The target is a pentapeptide repeat-containing protein from Mesorhizobium, or possibly one domain of it. The site is a stretch of loops at its C-terminal end, where leucines and valines are interspersed with polar and charged residues.

Target sequence: MLGGRIKQRIVSTVLAVGLGTSYSTAFDLDAVERLRSKAICADCDLSGASMTGSYLPGAILTNANLTGVDLKESNMNGADLSRANFSGAELSGASLNYANLSGANLSNANLSKASLSGANLSNASLSGAVLTGASLRGARLAQVQLSGANLEGANLHLVLT

Starting minibinder: MMRIRIVMGKLTDEELAKYEFVSSDDDGFTHYKRKVGNTVSYLSVDDETGETTTLEIENDDEQ

Predicted structure:
């Protein structure tokens, strides 16, 4: 009966323990519960959360504060992450295929070996981002900022401007 | 000022020889890079068709 993905529960338990001793961020506690239960957390503050390996396909995280978040090896395929702030986030190995990242701040994020195939990165900032070995096949890059980005080994096939 | 240019097409063998090999992936693409002055170029070549996508990033840092 608890045959679902155990990784999400472990991450949520760690976050709850970290937040349970301090209610200075009641928004953070509610945000974690909404994301865990409904995959909808628009405008949420999840900054610094440890969510490695999370299963969040189709999640709605528009305008969310995800600064410094750990989402390594997570699945956010098809998520709406438009205008989310991922500054300094750890996203290595994450799957973001067909995600909407339009207007997102990915400055200094680690996206090494992430999959961004078909993602919408229009108007996003990837300044200083590490995209080594990432797949950007079919990604939309209109008006993207890439100053200082490292795309060594990235797959750029069929990218659109 | 940072400028981004994306160029698609095929490169001659002479043009491709100017790039540094980086990796080949399991999806059938070979990846290269090149730096000339403040411009860094990343190139993906479809191994089957030879079609290329080049992403050029020109940074304003002239130091």
């Amino acid at each position: 009966m608890l045959g679902g993905r155990i990784k999400q529960r472990i991450v949520s338990t760690v976050l709850a323990v970290g937040l349970g001793t301090s209610y200075s961020t009641a928004f953070d506690l509610d945000a974690v519960e909404r994301l865990r239960s409904k995959a909808i957390c628009a405008d949420c503050d999840l900054s610094g959360a440890s969510m490695t390996g999370s299963y969040l396909p189709g999640a709605i995280l528009t305008n969310a504060n995800l600064t410094g978040v750990d989402l390594k090896e997570s699945n956010m395929n098809g998520a709406d992450l438009s205008r989310a702030n991922f500054s300094g986030a750890e996203l290595s190995g994450a799957s973001l295929n067909y995600a909407n990242l339009s207007g997102a701040n990915l400055s200094n994020a680690n996206l090494s070996k992430a999959s961004l195939s078909g993602a919408n990165l229009s108007n996003a900032s990837l300044s200083g981002a590490v995209l080594t070995g990432a797949s950007l096949r079919g990604a939309r890059l209109a008006q993207v900022q890439l100053s200082g980005a490292n795309l060594e080994g990235a797959n750029l096939h069929l990218v659109l401007t | 000022m940072m400028r981004i240019r994306i160029v698609m097409g095929k490169l001659t063998d002479e043009e491709l020889a100017k790039y540094e090999f980086v990796s080949s992936d399991d999806d059938g693409f070979t990846h290269y890079k090149r730096k000339v002055g403040n411009t860094v170029s990343y190139l993906s070549v479809d191994d089957e068709t030879g079609e290329t996508t080049t992403l050029e990033i020109e940074n304003d840092d002239e130091q």

Every structure and binding outcome here is a computer prediction, and none has been measured.

The binder has 63 residues, so any higher residue number belongs to the target, and all edits are to the binder. It meets the target mainly through five strands. Each variant is built on the best design so far, called the baseline, and compared with it.

The first variant changes methionine 8 to tryptophan, tyrosine 42 to methionine, serine 44 to tyrosine and asparagine 59 to serine. Met8 rests against the target's Leu158 and Val159, and Tyr42 against Leu151 and Glu152. Ser44 hydrogen-bonds to the backbone of Ala154 and Leu156, while Asn59 bonds to Ser147. The result is a large predicted loss. No reliable binding arrangement emerges; the two new rings may crowd the interface, but the four edits cannot be separated.

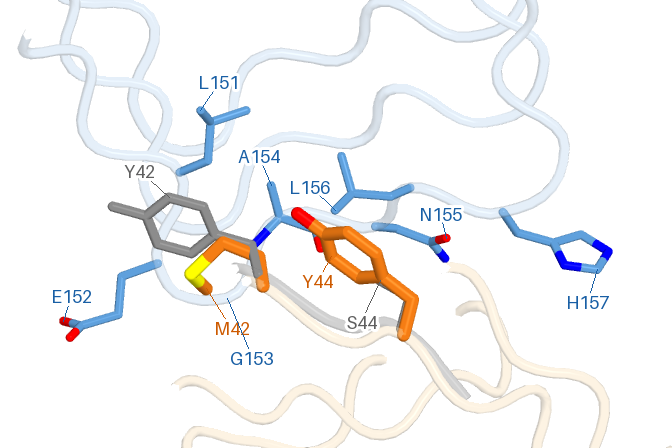
Serine 44 to tyrosine and tyrosine 42 to methionine, overlaid on the baseline pose, with old side chains gray, new ones orange and target residues Leu151 through His157 blue. Each close-up shows one of several predicted models, with close polar atoms joined by dashes; only those that persist from model to model count as bonds in the text.

Next come phenylalanine 29 to asparagine, tyrosine 42 to glutamine and isoleucine 57 to methionine. Phe29, on strand 3, touches Arg137, Asn155 and His157, Tyr42 covers Leu151 and Glu152, and Ile57, on strand 5, meets Leu146. Predicted binding falls sharply. The binder cannot be placed with confidence, perhaps because two small amides offer less packing surface than the rings they replace.

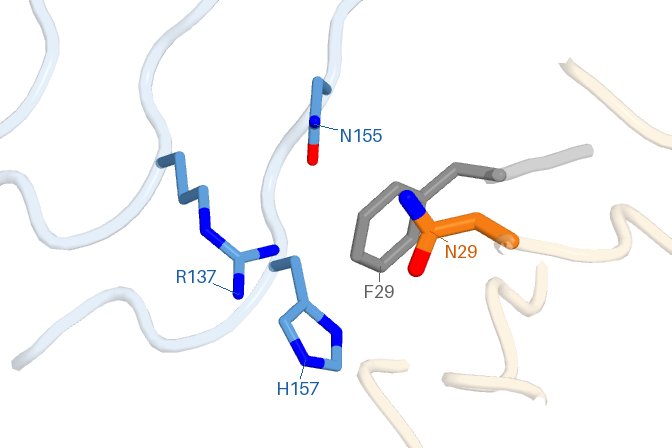
Phenylalanine 29 to asparagine, beside the target's Arg137, Asn155 and His157.

Serine 44 to tyrosine is then tried alone, replacing the strand 4 residue that bonds to the backbone of Ala154 and Leu156. It brings a large predicted loss and leaves the pose uncertain. Both residues carry a hydroxyl, but tyrosine holds it at the far end of a ring, which probably cannot fit so close to the target's main chain.

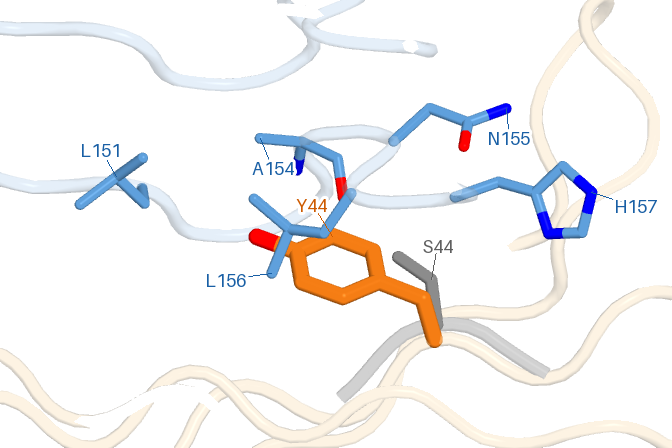
Serine 44 to tyrosine, overlaid on the baseline pose near the target's Ala154, Asn155 and Leu156.

Another variant pairs methionine 2 to arginine with phenylalanine 29 to isoleucine. Met2, in a loop, lies against Gln145, Leu146 and Ser147, and Phe29 against Arg137, Asn155 and His157. This is a predicted gain, and both edits enter the baseline. Arg2 makes no lasting contact and Ile29 keeps only His157. Elsewhere, Tyr42 picks up Asn150 and a hydrogen bond to the backbone of Leu151, Asp46 reaches His157, and Met8 leaves Leu158. Since the edited residues touch less than before, the benefit may come from the binder settling differently.

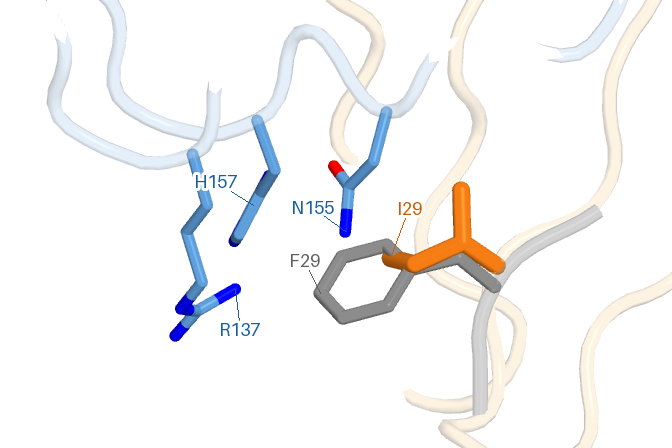
Phenylalanine 29 to isoleucine, with the target's Arg137, Asn155 and His157.

Aspartate 46 to serine alters the strand 4 residue now resting on His157. Predicted binding improves, and the edit is kept. Ser46 only grazes the histidine. Partly burying a carboxylate costs it favorable contacts with water, so a smaller, neutral group may be easier to accommodate.

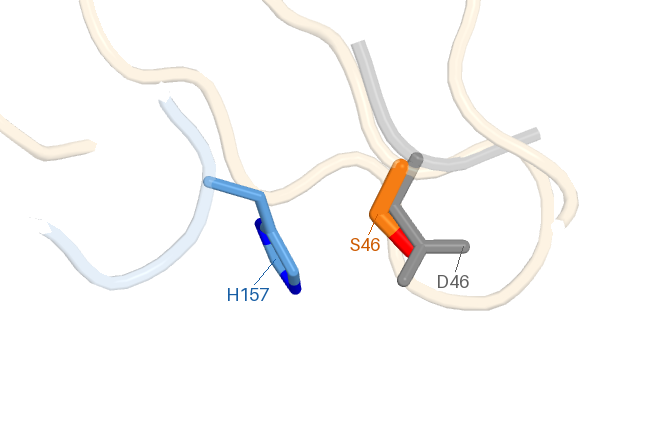
Aspartate 46 to serine, next to the target's His157.

The next variant combines aspartate 27 to alanine, glutamate 51 to aspartate and glutamine 63 to methionine. In the baseline, the loop residue Asp27 hydrogen-bonds to Asn155, Glu51 brushes His157, and Gln63 has no stable contact. A large predicted loss follows. Ala27 scarcely reaches Asn155, while contacts at the other two positions are unchanged. The missing hydrogen bond is the likeliest cause, though it is not tested alone.

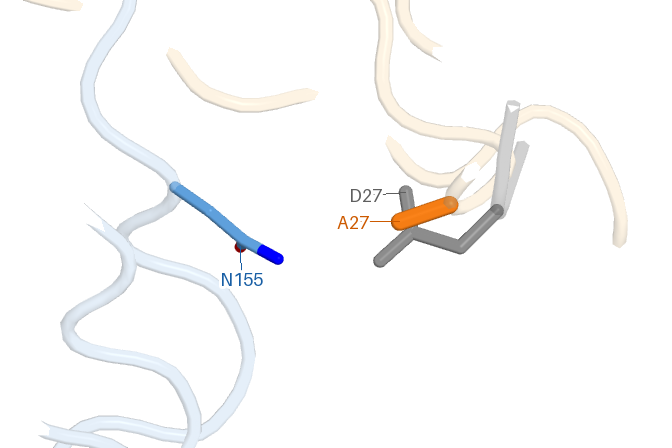
Aspartate 27 to alanine, beside the target's Asn155.

Tyrosine 42 to lysine and serine 46 to tyrosine both fall on strand 4. Tyr42 spans Asn150, Leu151 and Glu152, and Ser46 lightly touches His157. Together they give a large predicted loss, with no dependable pose. Lysine could in principle pair with Glu152, but it lacks the ring's broad face, and a tyrosine at 46 may be too bulky.

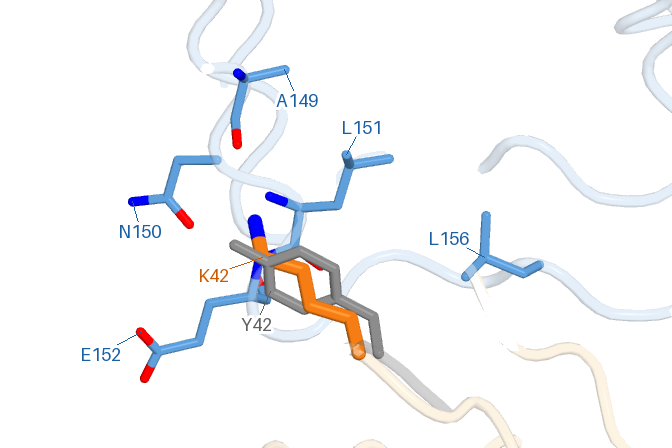
Tyrosine 42 to lysine, overlaid on the baseline pose near the target's Asn150, Leu151 and Glu152.

Four edits follow: arginine 2 to lysine, serine 23 to glutamate, histidine 31 to tyrosine and lysine 33 to valine. Arg2 and Ser23 just reach Gln143 and Gly153, respectively. On strand 3, His31 sits against Gly153 and Asn155 and bonds to the backbone of Ala154, while Lys33 forms a salt bridge with Glu152. The predicted loss is large, and the binder's placement becomes unclear. Valine cannot make the salt bridge and tyrosine is unlikely to reproduce histidine's bonding geometry, so either could contribute.

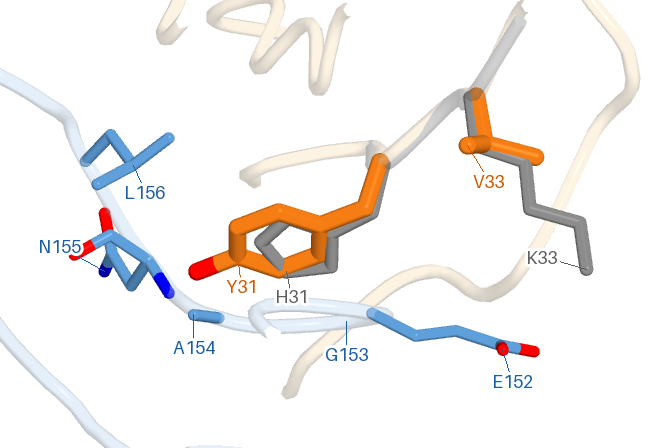
Histidine 31 to tyrosine and lysine 33 to valine, overlaid on the baseline pose along the target's Glu152 through Leu156.

Arginine 3 to asparagine, methionine 8 to lysine and serine 23 to asparagine involve the margins of the interface. Arg3 has no regular partner, Met8 now skims Val159 and Thr161, and Ser23 skims Gly153. The variant shows a predicted gain and becomes the baseline. Lys8, on strand 1, hydrogen-bonds to the backbone of Val159, whereas Asn3 and Asn23 only brush Ser147 and Gly153. Lysine's amine suits a backbone carbonyl, making that bond a plausible source of the gain.

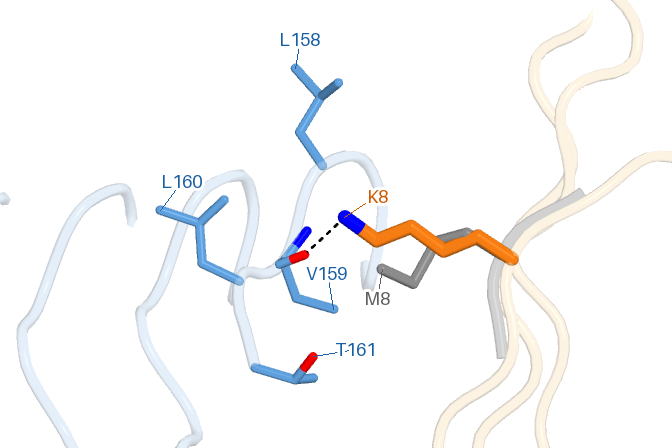
Methionine 8 to lysine, with the target's Leu158 through Thr161.

Isoleucine 4 to glycine is tried with tyrosine 42 to arginine. Ile4, on strand 1, nestles against Val144 and Leu146, and Tyr42 lies across Asn150 through Glu152. Modelled binding drops steeply, leaving no trustworthy pose. Glycine removes a hydrophobic side chain and can loosen a strand, while arginine may be a poor substitute for the ring.

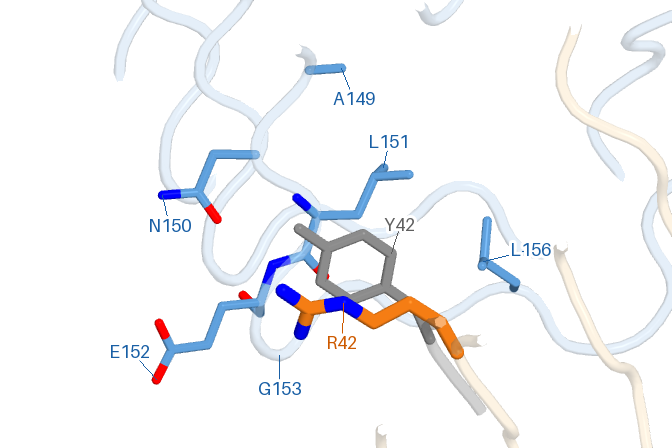
Tyrosine 42 to arginine, near the target's Asn150, Leu151 and Glu152.

Asparagine 3 to histidine and lysine 8 to glutamate replace the residue that brushes Ser147 and the one that bonds to Val159. The outcome is a predicted loss. His3 has no consistent contact, and Glu8 hardly meets Val159. A carboxylate cannot donate a hydrogen bond to a carbonyl, which fits the proposed role of Lys8.

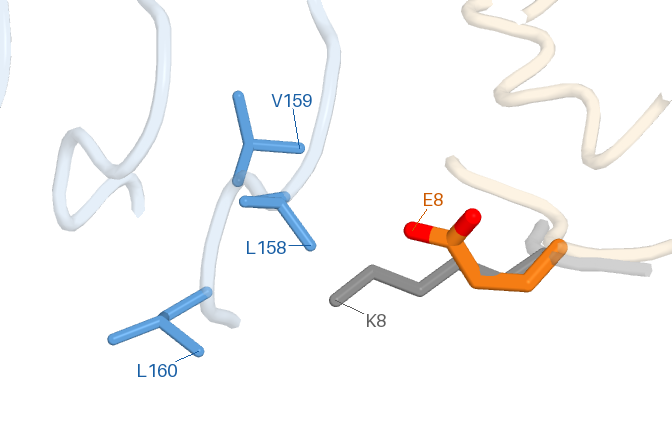
Lysine 8 to glutamate, beside the target's Leu158, Val159 and Leu160.

Another variant changes tyrosine 42 to isoleucine, leucine 55 to isoleucine and isoleucine 57 to tryptophan. Tyr42 covers Asn150 through Glu152. On strand 5, Leu55 contacts a patch formed by Leu146, Leu151 and Leu156, and Ile57 also touches Leu146. This set produces a large predicted loss, without a settled pose. All the new side chains are hydrophobic, so shape or the missing tyrosine hydroxyl may be the problem.

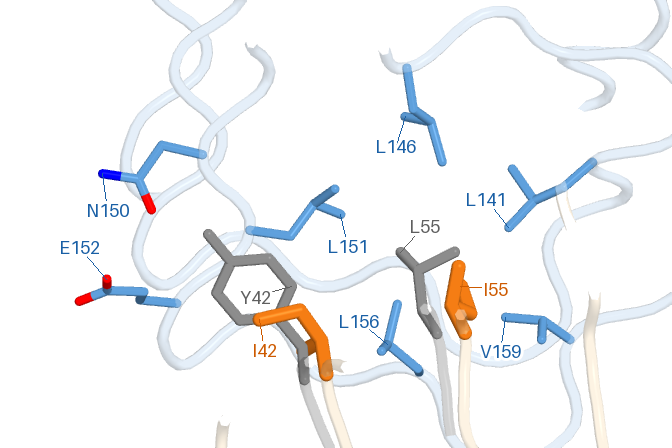
Tyrosine 42 to isoleucine and leucine 55 to isoleucine, among the target's Leu146, Leu151, Glu152 and Leu156.

Serine 44 to tyrosine returns on the current baseline, where the serine still bonds to the backbone of Ala154 and Leu156. Again the predicted loss is large and the pose unresolved. The intervening edits apparently make no room for a ring here.

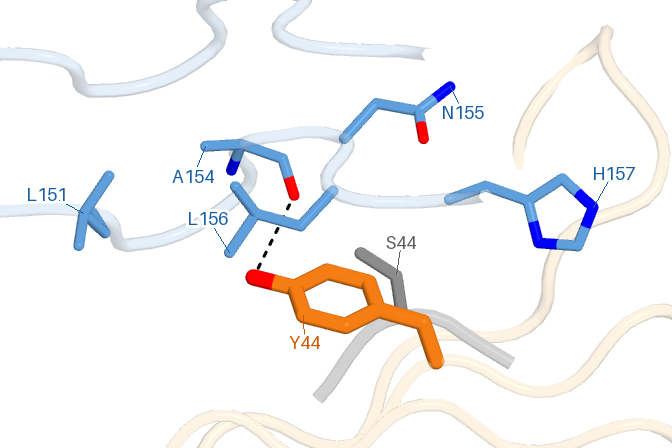
Serine 44 to tyrosine, with the target's Leu151 and Ala154 through His157.

Isoleucine 29 to tyrosine, serine 44 to aspartate and leucine 55 to glutamate come together. Ile29 leans on His157, Ser44 holds the target backbone, and Leu55 sits on the leucine patch. Predicted binding suffers a large loss, and no clear complex forms. A likely explanation is that the two new charges would be buried among leucines and backbone carbonyls, although Tyr29 may also matter.

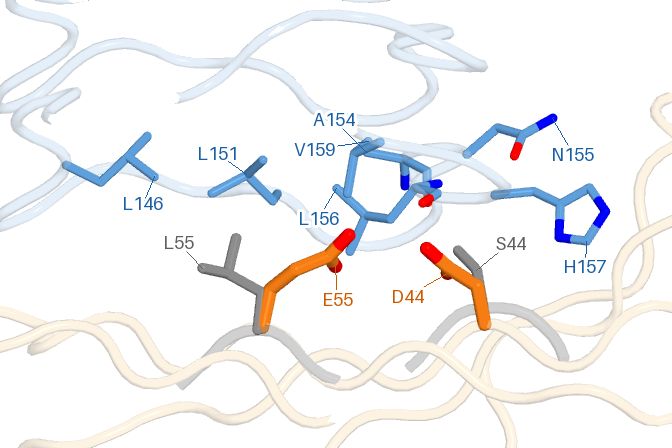
Serine 44 to aspartate and leucine 55 to glutamate, overlaid on the baseline pose near the target's Leu146, Leu151, Ala154 and Leu156.

The next set is valine 45 to lysine, leucine 55 to isoleucine, glutamate 56 to tyrosine and glutamate 58 to arginine. Of these residues on strands 4 and 5, only Leu55 steadily touches the target, at the leucine patch. A predicted gain carries all four into the baseline. Ile55 meets the same leucines, the other three still lack steady contacts, and Tyr42 loses its backbone hydrogen bond. The contacts do not explain the gain, but isoleucine is evidently tolerated at 55 in this setting.

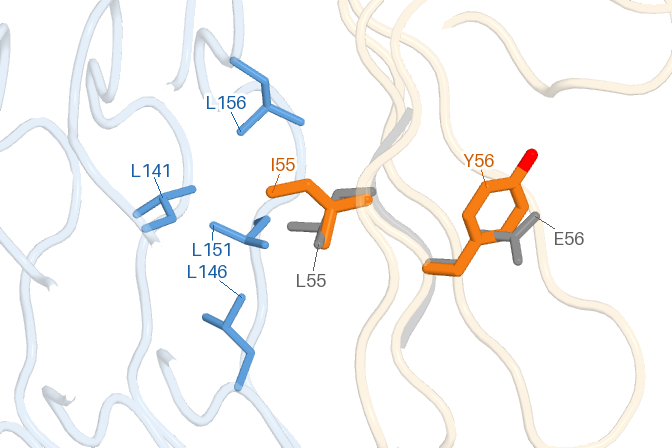
Leucine 55 to isoleucine and glutamate 56 to tyrosine, with the target's Leu141, Leu146, Leu151 and Leu156.

A further variant makes the edits lysine 8 to arginine, aspartate 25 to glycine, serine 44 to glutamine and isoleucine 57 to glutamine. Lys8 bonds to and rests on Val159, Asp25 grazes Asn155, Ser44 bonds to Ala154 and Leu156, and Ile57 meets Leu146. The prediction is a large loss, with no convincing placement. Glutamine may be too long for position 44 and too polar for 57, though neither edit is isolated.

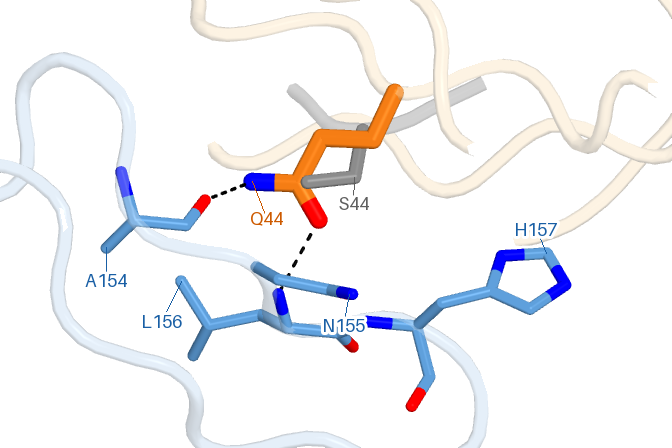
Serine 44 to glutamine, beside the target's Ala154 through His157.

The best design overall carries Arg2, Asn3, Lys8, Asn23, Ile29, Lys45, Ser46, Ile55, Tyr56 and Arg58. It shows a large predicted gain over the start, and its interface is modelled with confidence.

Final sequence: MRNIRIVKGKLTDEELAKYEFVNSDDDGITHYKRKVGNTVSYLSKSDETGETTTIYIRNDDEQ

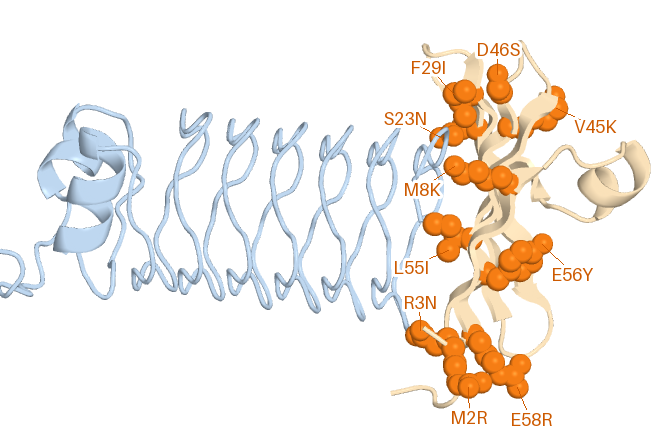
The final complex, with the target pale blue, the binder pale orange and side chains that differ from the start as orange spheres.

For this target, the predictions favor aliphatic packing alongside hydrogen bonds to the backbone. The binder's Ile4, Ile55 and Ile57 cover Val144 and the leucine patch, and Ile6 meets Leu141 and Thr161. Ser44 and His31 bond to the backbone around Ala154, joined by Thr53 at Leu156, Asn59 at Gly148 and Lys8 at Val159. The preferred designs also keep a tyrosine at 42 over Asn150 through Glu152, a positive Lys33 opposite Glu152, and a small, neutral residue at 46 near His157, which Ile29 also touches.

The clearest thing to avoid is bulk at 44, where tyrosine alone causes a large predicted loss. With less certainty, because the edits come in groups, the predictions also disfavor replacing Tyr42, Asp27 or the His31 and Lys33 pair, placing an acid at 8, and putting glycine, polar or charged residues against the target's leucines.